# An antibody Fv against an S4 domain protein

The target is an RNA-binding S4 domain-containing protein from Pseudomonadota: MVAADAVRIDKLLWFLRLSKSRSQAQGLIAEGHVRLNGKRVEKSSIEARIGDILTLPRGEGAIAVRVDAMPSRRGPATEARACYSEI

The starting antibody Fv is: VH: EVQLVQSGAEVKKPGESLKISCKGSGYNFIFFDIGWVRQMPGKGLEWMGIIGLLDSDTRYSPSFQGQVTISADKSITTAYLQWSSLKASDTAMYYCARNSMPYGLNYWGQGTLVTVSS VL: DIVMTQTPLSSPVTLGQPASISCRSSQSVVRSYGGNGLSWLQQRPGQPPRLLIYDVSKRFSGVPDRFSGSGAGTDFTLKISRVEAEDVGVYYCMQNRKLISTFGGGTKVEIK

Modelled complex:
């Protein structure tokens, strides 16, 4: 499958295993807790690209990740982790 | 350590403008928002609004929409609260606080007392 | 907006005795990501507020274990098991499920 140039942020969070489901990602975005390149996003349809930085809650704090490769599916955790770097 | 340092107390007259500041340090400010909270004398806490320091994305409580301006200068890690025309009813203590999920407002500035009187 | 209602408004307490403060939200504070956007703040006289409890029941760093939180859905409670002189102040619940947060009206704890 050819990797998309841009992927919806709700799908991308799910594919990267930064949420447990796409619905959970959509809720997190709607609640105003996600940033894309430092800008708050509340629309799940906003697209992200390779090189973008996502900021979101993780555990007791926050995490920023850079998208290093665009996943084409929600695969195993090792595949997902290969697609981003924590910064 | 996380610190939020606010500008000093202000004594103003009705109709004057004012801009107070909140400088953050000890954390990576691009990951967190700064909120502003009003406390009128002898009263409780009122959430005014919030700003992201990196993109200046600003959200207001309905009660404060159009009443104040929240802004930021990321180059000096500083958020601002601004009035174009102060009223006596703006007399209050104003706090800034860092917003962080899951905590909410987990670190607070020392407060800036604003007194508006004729 | 989510309205937060606290009771009582004032809680005079004998030193060493427990205090209990209630907070009710007008809507669920359960996050779609999990957990609850419900925190408790303490404001000592002349000081800024500080965080005591987050996620209903988790103590923030440096908070003594005499402070505990409980609750579910829309009803929440902060308890102080043994009130000390340093616990005098006003206590607020706060919802942070959504970006636009709201505070309860506050409960004053004082020594009688």
């Amino acid at each position: 499958m050819v990797a998309a140039d841009a992927v919806r942020i709700d799908k991308l969070l799910w594919f990267l295993r930064l949420s447990k489901s796409r619905s959970q990602a959509q809720g997190l975005i709607a609640e105003g807790h996600v940033r894309l390149n430092g800008k708050r996003v509340e629309k799940s349809s906003i697209e992200a690209r390779i090189g973008d930085i996502l900021t979101l809650p993780r555990g007791e704090g926050a995490i920023a990740v850079r998208v290093d490769a665009m996943p084409s599916r929600r695969g195993p955790a090792t595949e997902a982790r290969a697609c981003y770097s924590e910064i | 350590e996380v610190q939020l340092v606010q500008s000093g107390a202000e004594v103003k007259k009705p109709g004057e403008s004012l801009k107070i500041s909140c400088k953050g340090s000890g954390y990576n400010f691009i990951f967190f928002d700064i909120g502003w909270v009003r406390q009128m004398p002898g009263k409780g806490l009122e959430w005014m609004g919030i700003i992201g320091l990196l993109d200046s994305d600003t959200r207001y409580s309905p009660s404060f929409q159009g009443q104040v301006t929240i802004s930021a200068d990321k180059s000096i890690t500083t958020a601002y609260l601004q009035w174009s025309s102060l009223k006596a009813s703006d007399t209050a203590m104003y706090y800034c606080a860092r917003n962080s999920m899951p905590y909410g407002l987990n670190y607070w500035g020392q407060g800036t007392l604003v007194t508006v009187s004729s | 907006d989510i309205v937060m209602t606290q009771t009582p408004l004032s809680s005079p307490v004998t030193l060493g005795q427990p205090a209990s403060i209630s907070c009710r939200s007008s809507q669920s504070v359960v996050r779609s990501y999990g957990g609850n956007g419900l925190s408790w703040l303490q404001q000592r006289p002349g000081q800024p507020p500080r965080l005591l409890i987050y996620d209903v029941s988790k103590r923030f760093s440096g908070v003594p274990d005499r402070f505990s939180g409980s609750g579910a859905g829309t009803d929440f409670t902060l308890k102080i098991s043994r009130v000390e002189a340093e616990d005098v102040g006003v206590y607020y619940c706060m919802q942070n499920r959504k970006l636009i947060s709201t505070f309860g009206g506050g409960t004053k704890v004082e020594i009688k």

The site spans a helix bearing Q24, L28 and E31, a basic patch of R35, K39 and R40, and the E60 loop with its flanking strands. Binder residues are marked VH or VL and numbered sequentially along each chain; unmarked residues are the target's. Each design alters the parent sequence, meaning the best so far. All structures and outcomes are computed, and none comes from an experiment.

## The basic patch and its surroundings

The first design is VH D33→W + VH L54→T. The aspartate forms salt bridges with R35 and R40, and the leucine rests on G38. This variant should bind less tightly than the parent sequence, by prediction. No reliable pose emerges, plausibly because a bulky ring cannot replace an acid between arginines.

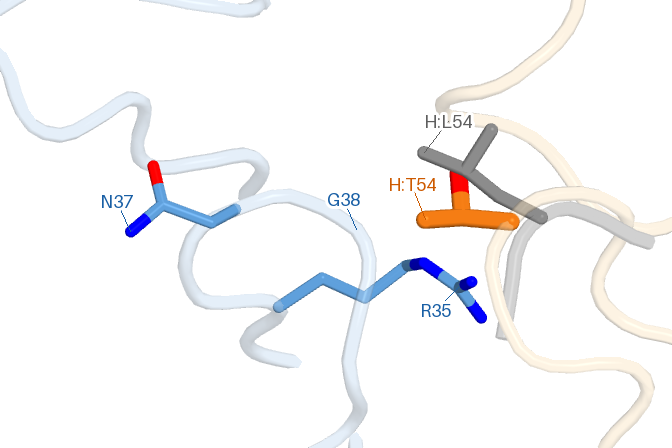
VH L54→T near R35, N37 and G38, with the old side chain gray, the new one orange and target residues blue. In every panel, a dashed line is a polar contact in that particular model; the text goes by what most predictions agree on, which may be fewer bonds.

In VH F32→Y + VL Y54→R + VL K98→E, the old residues respectively lie against A62, hydrogen-bond to E60 and graze E31. The binder is expected to bind about as tightly. VL R54 gains a salt bridge to E60 while VH Y32 leaves A62, so gains and losses may cancel.

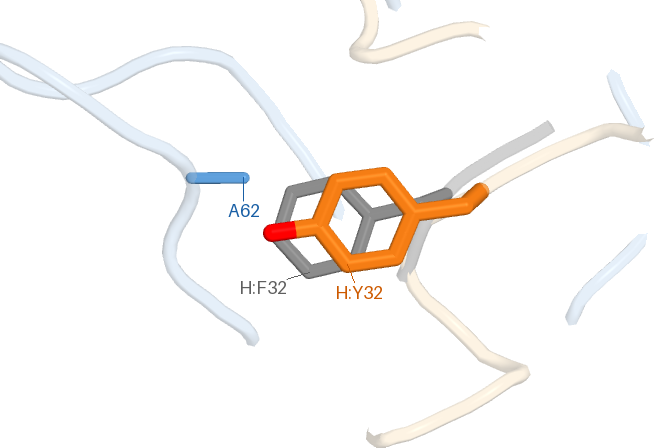
VH F32→Y beside A62.

VL R31→H + VL Y33→V replaces an arginine grazing E31 and a tyrosine that lies on Q24 and L28, its backbone bonded to Q24. The modelled binder engages the target much as before. Valine loses the bond but keeps the packing, which may suffice here.

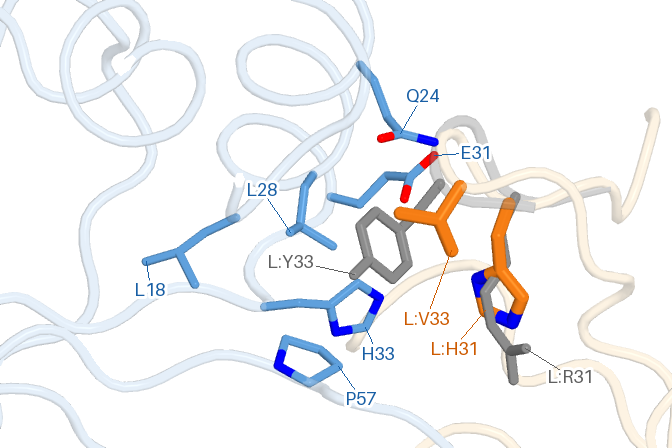
VL R31→H + VL Y33→V near Q24, L28, E31 and H33.

Next is VH F31→T + VH Y103→H + VL K98→D. The phenylalanine covers T55 and A64, the tyrosine bonds to the E60 backbone, and the lysine brushes E31. The predicted hold is essentially unchanged. VH H103 still touches E60, and a backbone hydrogen bond from VH T31 to A62 may offset the lost packing.

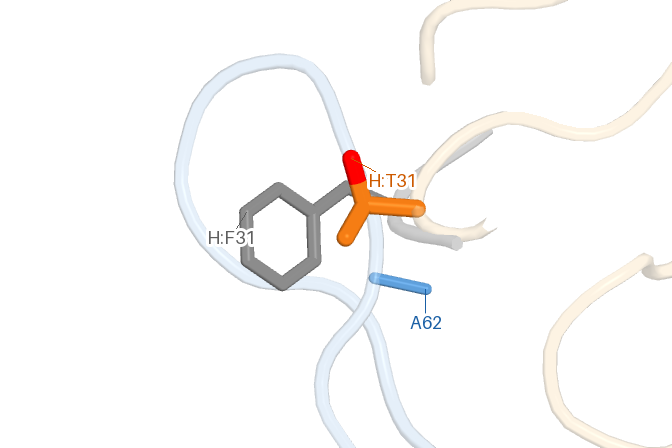
VH F31→T beside A62, with the old binder laid onto the new pose.

VH D33→N + VL Y54→T alters the acid facing R35 and R40 and the tyrosine bonded to E60. In the computation, the pair seems unfavorable to binding. The complex cannot be placed reliably. Asparagine has roughly the shape of aspartate, which suggests that charge matters, although the VL change may contribute.

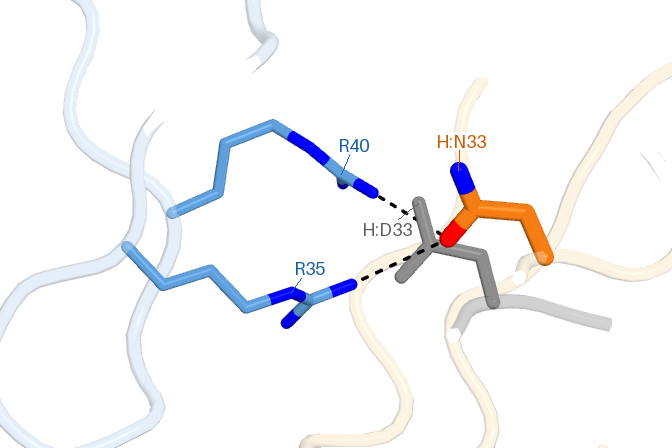
VH D33→N beside R35 and R40.

VH D33→T + VL S32→Y + VL Y33→H changes the same acid, a serine bonded to G27 and E31, and the tyrosine on Q24 and L28. This variant is predicted to bind less tightly than the parent sequence, which remains the starting Fv. Its pose is uncertain, and the missing charge is again a suspect.

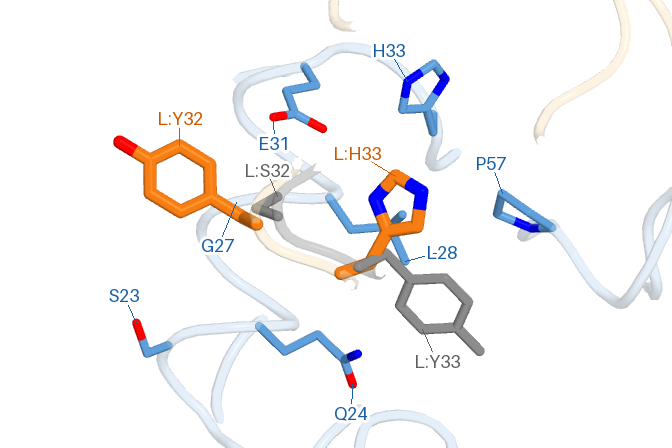
VL S32→Y + VL Y33→H near Q24, G27, L28 and E31.

## The E60 loop and its flanking strands

In VH M101→A + VH P102→F + VH Y103→K, the methionine lies on H33 and P57, the proline skims G59 and E60, and the tyrosine bonds to the E60 backbone. The binder is expected to bind more tightly, and this becomes the parent sequence. VH A101 keeps H33, VH F102 covers G59 and E60, and VH K103 hardly reaches E60. The new ring may supply packing that proline could not.

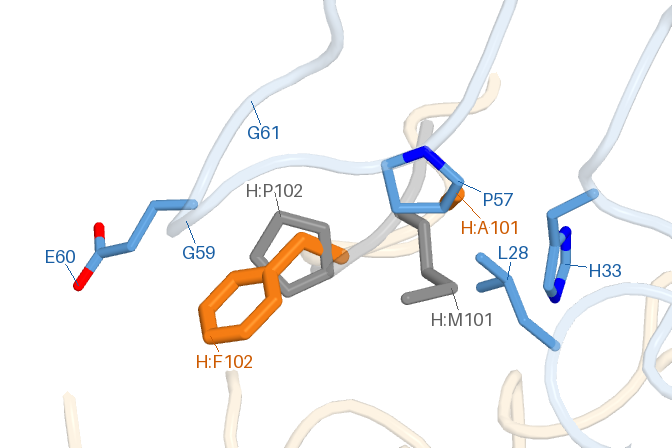
VH M101→A + VH P102→F near H33, P57, G59 and E60.

VH F31→L + VH F32→N replaces one ring now lying across A62, I63 and A64 and another with no lasting contact. The modelled binder engages the target far more readily, and both changes carry forward. In a shifted pose, VH L31 spans those residues and T55, while VH N32 meets G61 and hydrogen-bonds to the A62 backbone. Smaller side chains may let CDR-H1 settle against the strands.

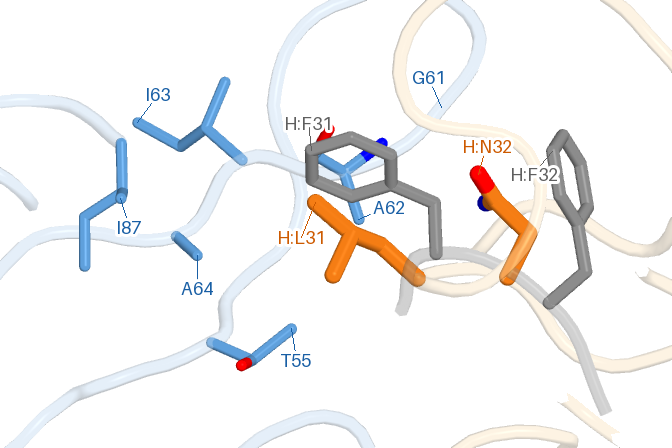
VH F31→L + VH F32→N near T55 and G61 through A64.

VH S100→T + VL L99→T changes a serine grazing E60 and a leucine resting on R40. The predicted hold loosens greatly. VL T99 adds hydrogen bonds to E31, G32 and R40, but the pose shifts, taking VH L31 off I63 and A64 and VH N32 off G61. The new polar contacts apparently cannot repay that packing.

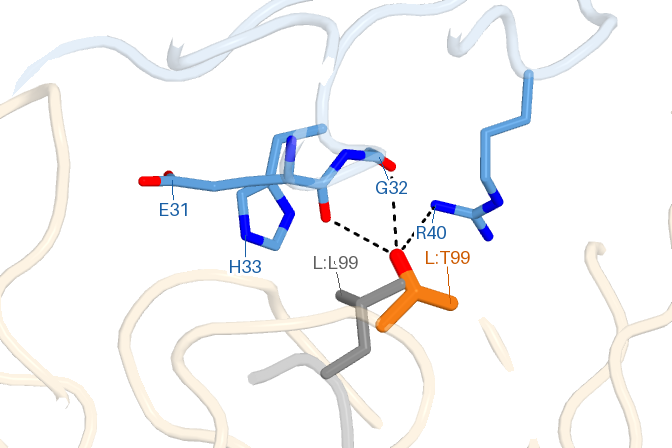
VL L99→T among E31, G32, H33 and R40.

In VH L31→D + VL F60→Y + VL L99→I, the old residues touch the strand surface around A62, then E60 and R40, respectively. The combination seems strongly unfavorable to computed binding. The pose moves, VH D31 only brushes A62, and VH N32 loses its contacts. VL Y60 finds no steady partner, though VL I99 retains R40. A charge probably suits the largely nonpolar strand surface poorly.

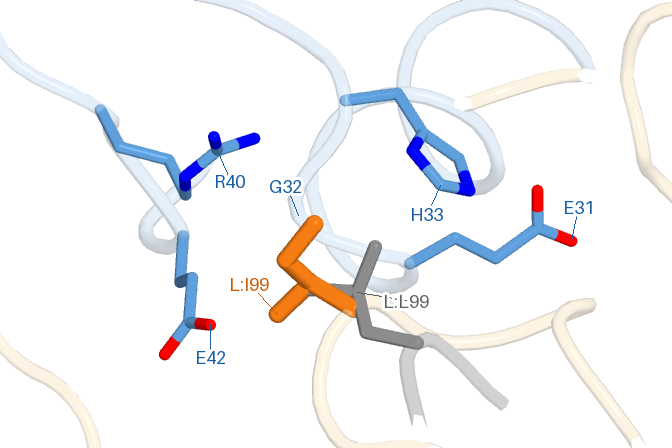
VL L99→I near E31, G32 and R40.

VH K103→Y + VL F60→Y changes two residues that now lean on E60. This variant is predicted to bind more tightly than the parent sequence, and replaces it. The restored VH Y103 covers G59 and E60, VL Y60 hydrogen-bonds to E60, and VH S100 bonds to its backbone. Tyrosine likely suits this loop by offering both a flat ring and a hydroxyl.

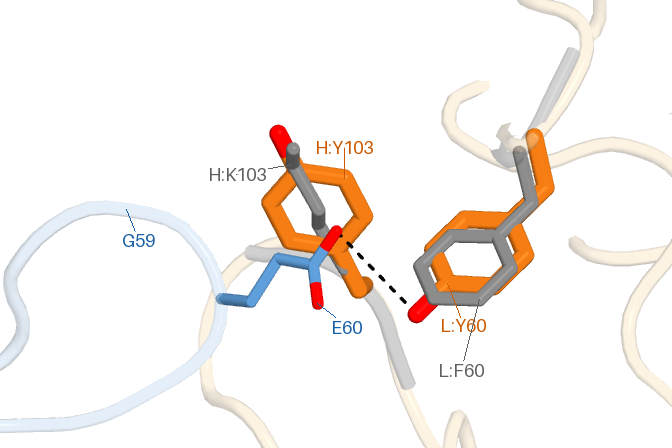
VH K103→Y + VL F60→Y beside G59 and E60.

VH A101→M + VH F102→P restores two starting residues, where alanine touches H33 and P57 and phenylalanine now sits on P57. The binder is expected to bind far less tightly. Methionine reaches the same partners as alanine, proline only skims G59, and VH N32, VH Y103 and VL Y60 each lose contact in part. The small residue and the ring evidently matter as a pair, though their separate shares are unknown.

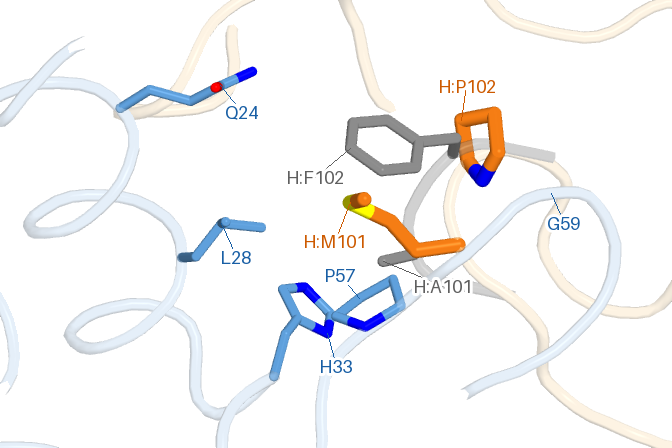
VH A101→M + VH F102→P near H33, P57 and G59.

## The arginines, the strands and the helix

VH D33→G + VH D57→E changes two acids paired with R40, the first also with R35. The modelled binder engages the target far less readily. No dependable pose results. Glutamate preserves its position's charge, so glycine is the likelier cause, although the longer acid may also fit badly.

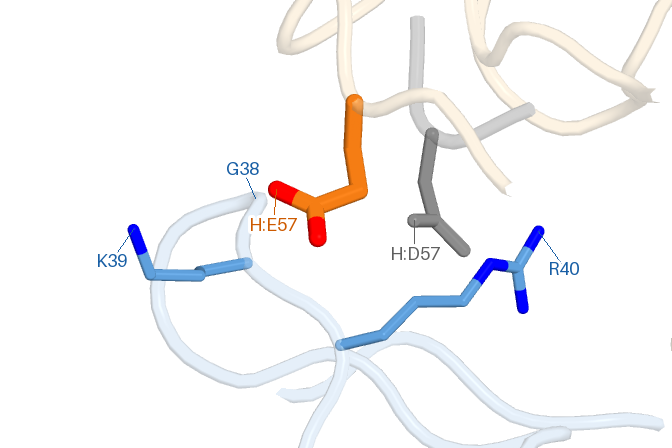
VH D57→E near G38, K39 and R40.

In VH L31→I + VH D33→G + VH Y103→H, the old residues contact the strands, the arginines and the E60 loop, respectively. The predicted hold loosens sharply. In a shifted pose, VH I31 misses T55 and A64, VH G33 forms no salt bridge, and VH H103 loses G59. Any of these losses could contribute.

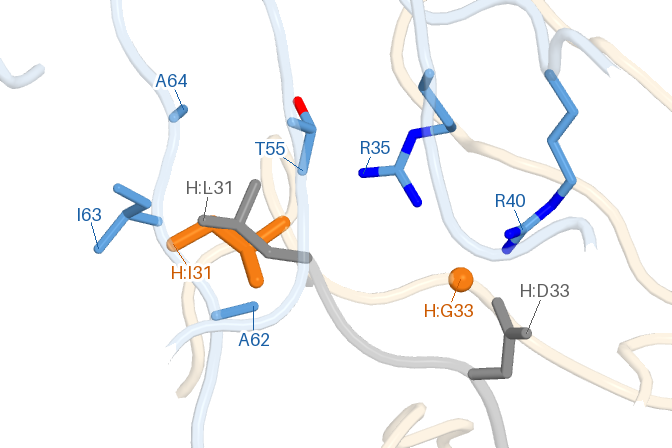
VH L31→I + VH D33→G near R35, R40, T55 and A62 through A64.

VH S100→L + VL Y33→G replaces a serine bonded to the E60 backbone and a tyrosine now spread over G27, L28, E31 and H33. The pair seems unfavorable to predicted binding. VH L100 presses on E60 and G61 while VH N32 loses G61 and A62, perhaps through crowding. VL G33 makes a backbone bond to S23 but has no side chain to cover the helix.

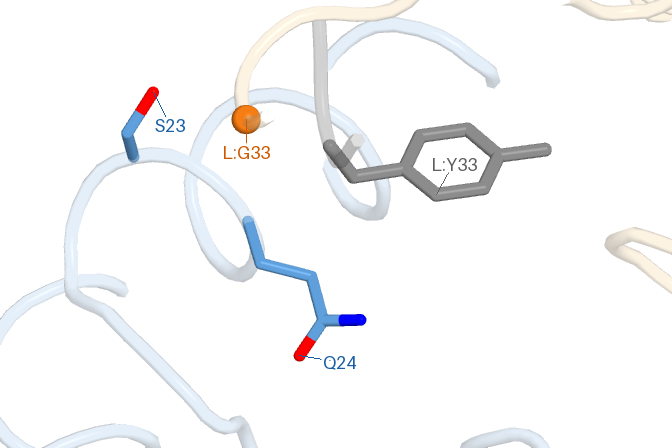
VL Y33→G near S23 and Q24, with the old binder laid onto the new pose.

VH L31→V + VH L54→I + VL Y33→N changes residues lying on the strands, R35 and the helix, respectively. This variant is predicted to bind far less tightly than the parent sequence. Without a trustworthy pose, contacts cannot explain the result.

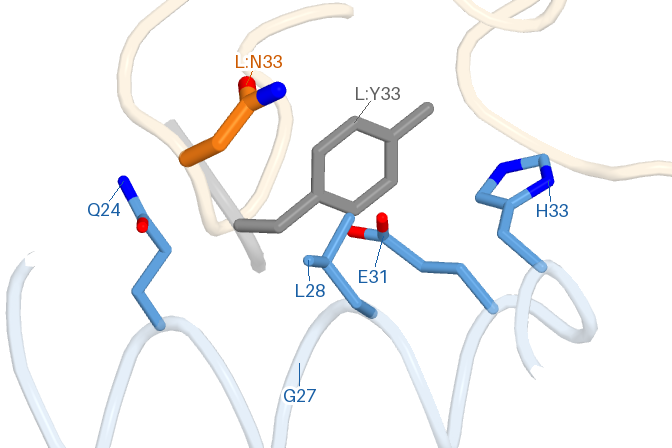
VL Y33→N near Q24, G27, L28, E31 and H33.

## The whole interface

The best design carries VH F31→L + VH F32→N + VH M101→A + VH P102→F + VL F60→Y. Its interface is modelled with confidence, and it is predicted to bind far better than the starting Fv.

Its sequence is: VH: EVQLVQSGAEVKKPGESLKISCKGSGYNFILNDIGWVRQMPGKGLEWMGIIGLLDSDTRYSPSFQGQVTISADKSITTAYLQWSSLKASDTAMYYCARNSAFYGLNYWGQGTLVTVSS VL: DIVMTQTPLSSPVTLGQPASISCRSSQSVVRSYGGNGLSWLQQRPGQPPRLLIYDVSKRYSGVPDRFSGSGAGTDFTLKISRVEAEDVGVYYCMQNRKLISTFGGGTKVEIK

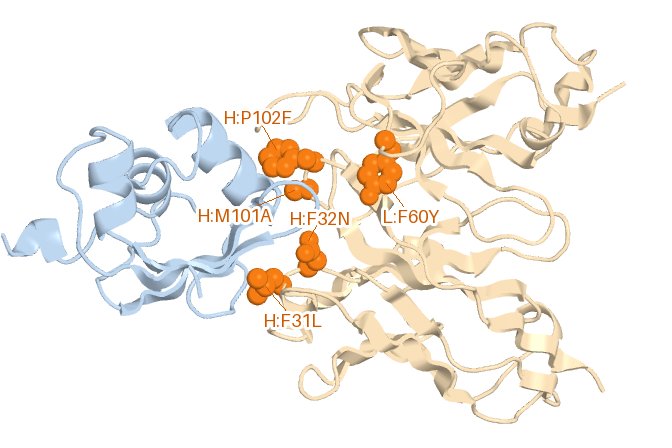
The final complex, with the target pale blue, the binder pale orange and side chains that differ from the start as orange spheres.

At the basic patch, the predictions favor aspartates at VH 33, 55 and 57 facing R35 and R40. On the strands, they favor leucine at VH 31 for nonpolar packing, beside an asparagine at VH 32 that bonds to the target backbone. Around P57 and E60, they favor small residues at VH 100 and 101, phenylalanine at VH 102, and tyrosines at VH 103 and VL 60. Along the helix, VL S32 supplies hydrogen bonds and VL Y33 supplies packing, though valine is tolerated there in the starting background.

Because changes come in groups, the cautions are inferences. The predictions discourage replacing VH D33, putting a charged or β-branched residue in place of VH L31, enlarging VH S100, and stripping the packing surface from VL 33. Extra hydrogen bonds appear to be a poor trade when CDR-H1 loses its seat on the strands.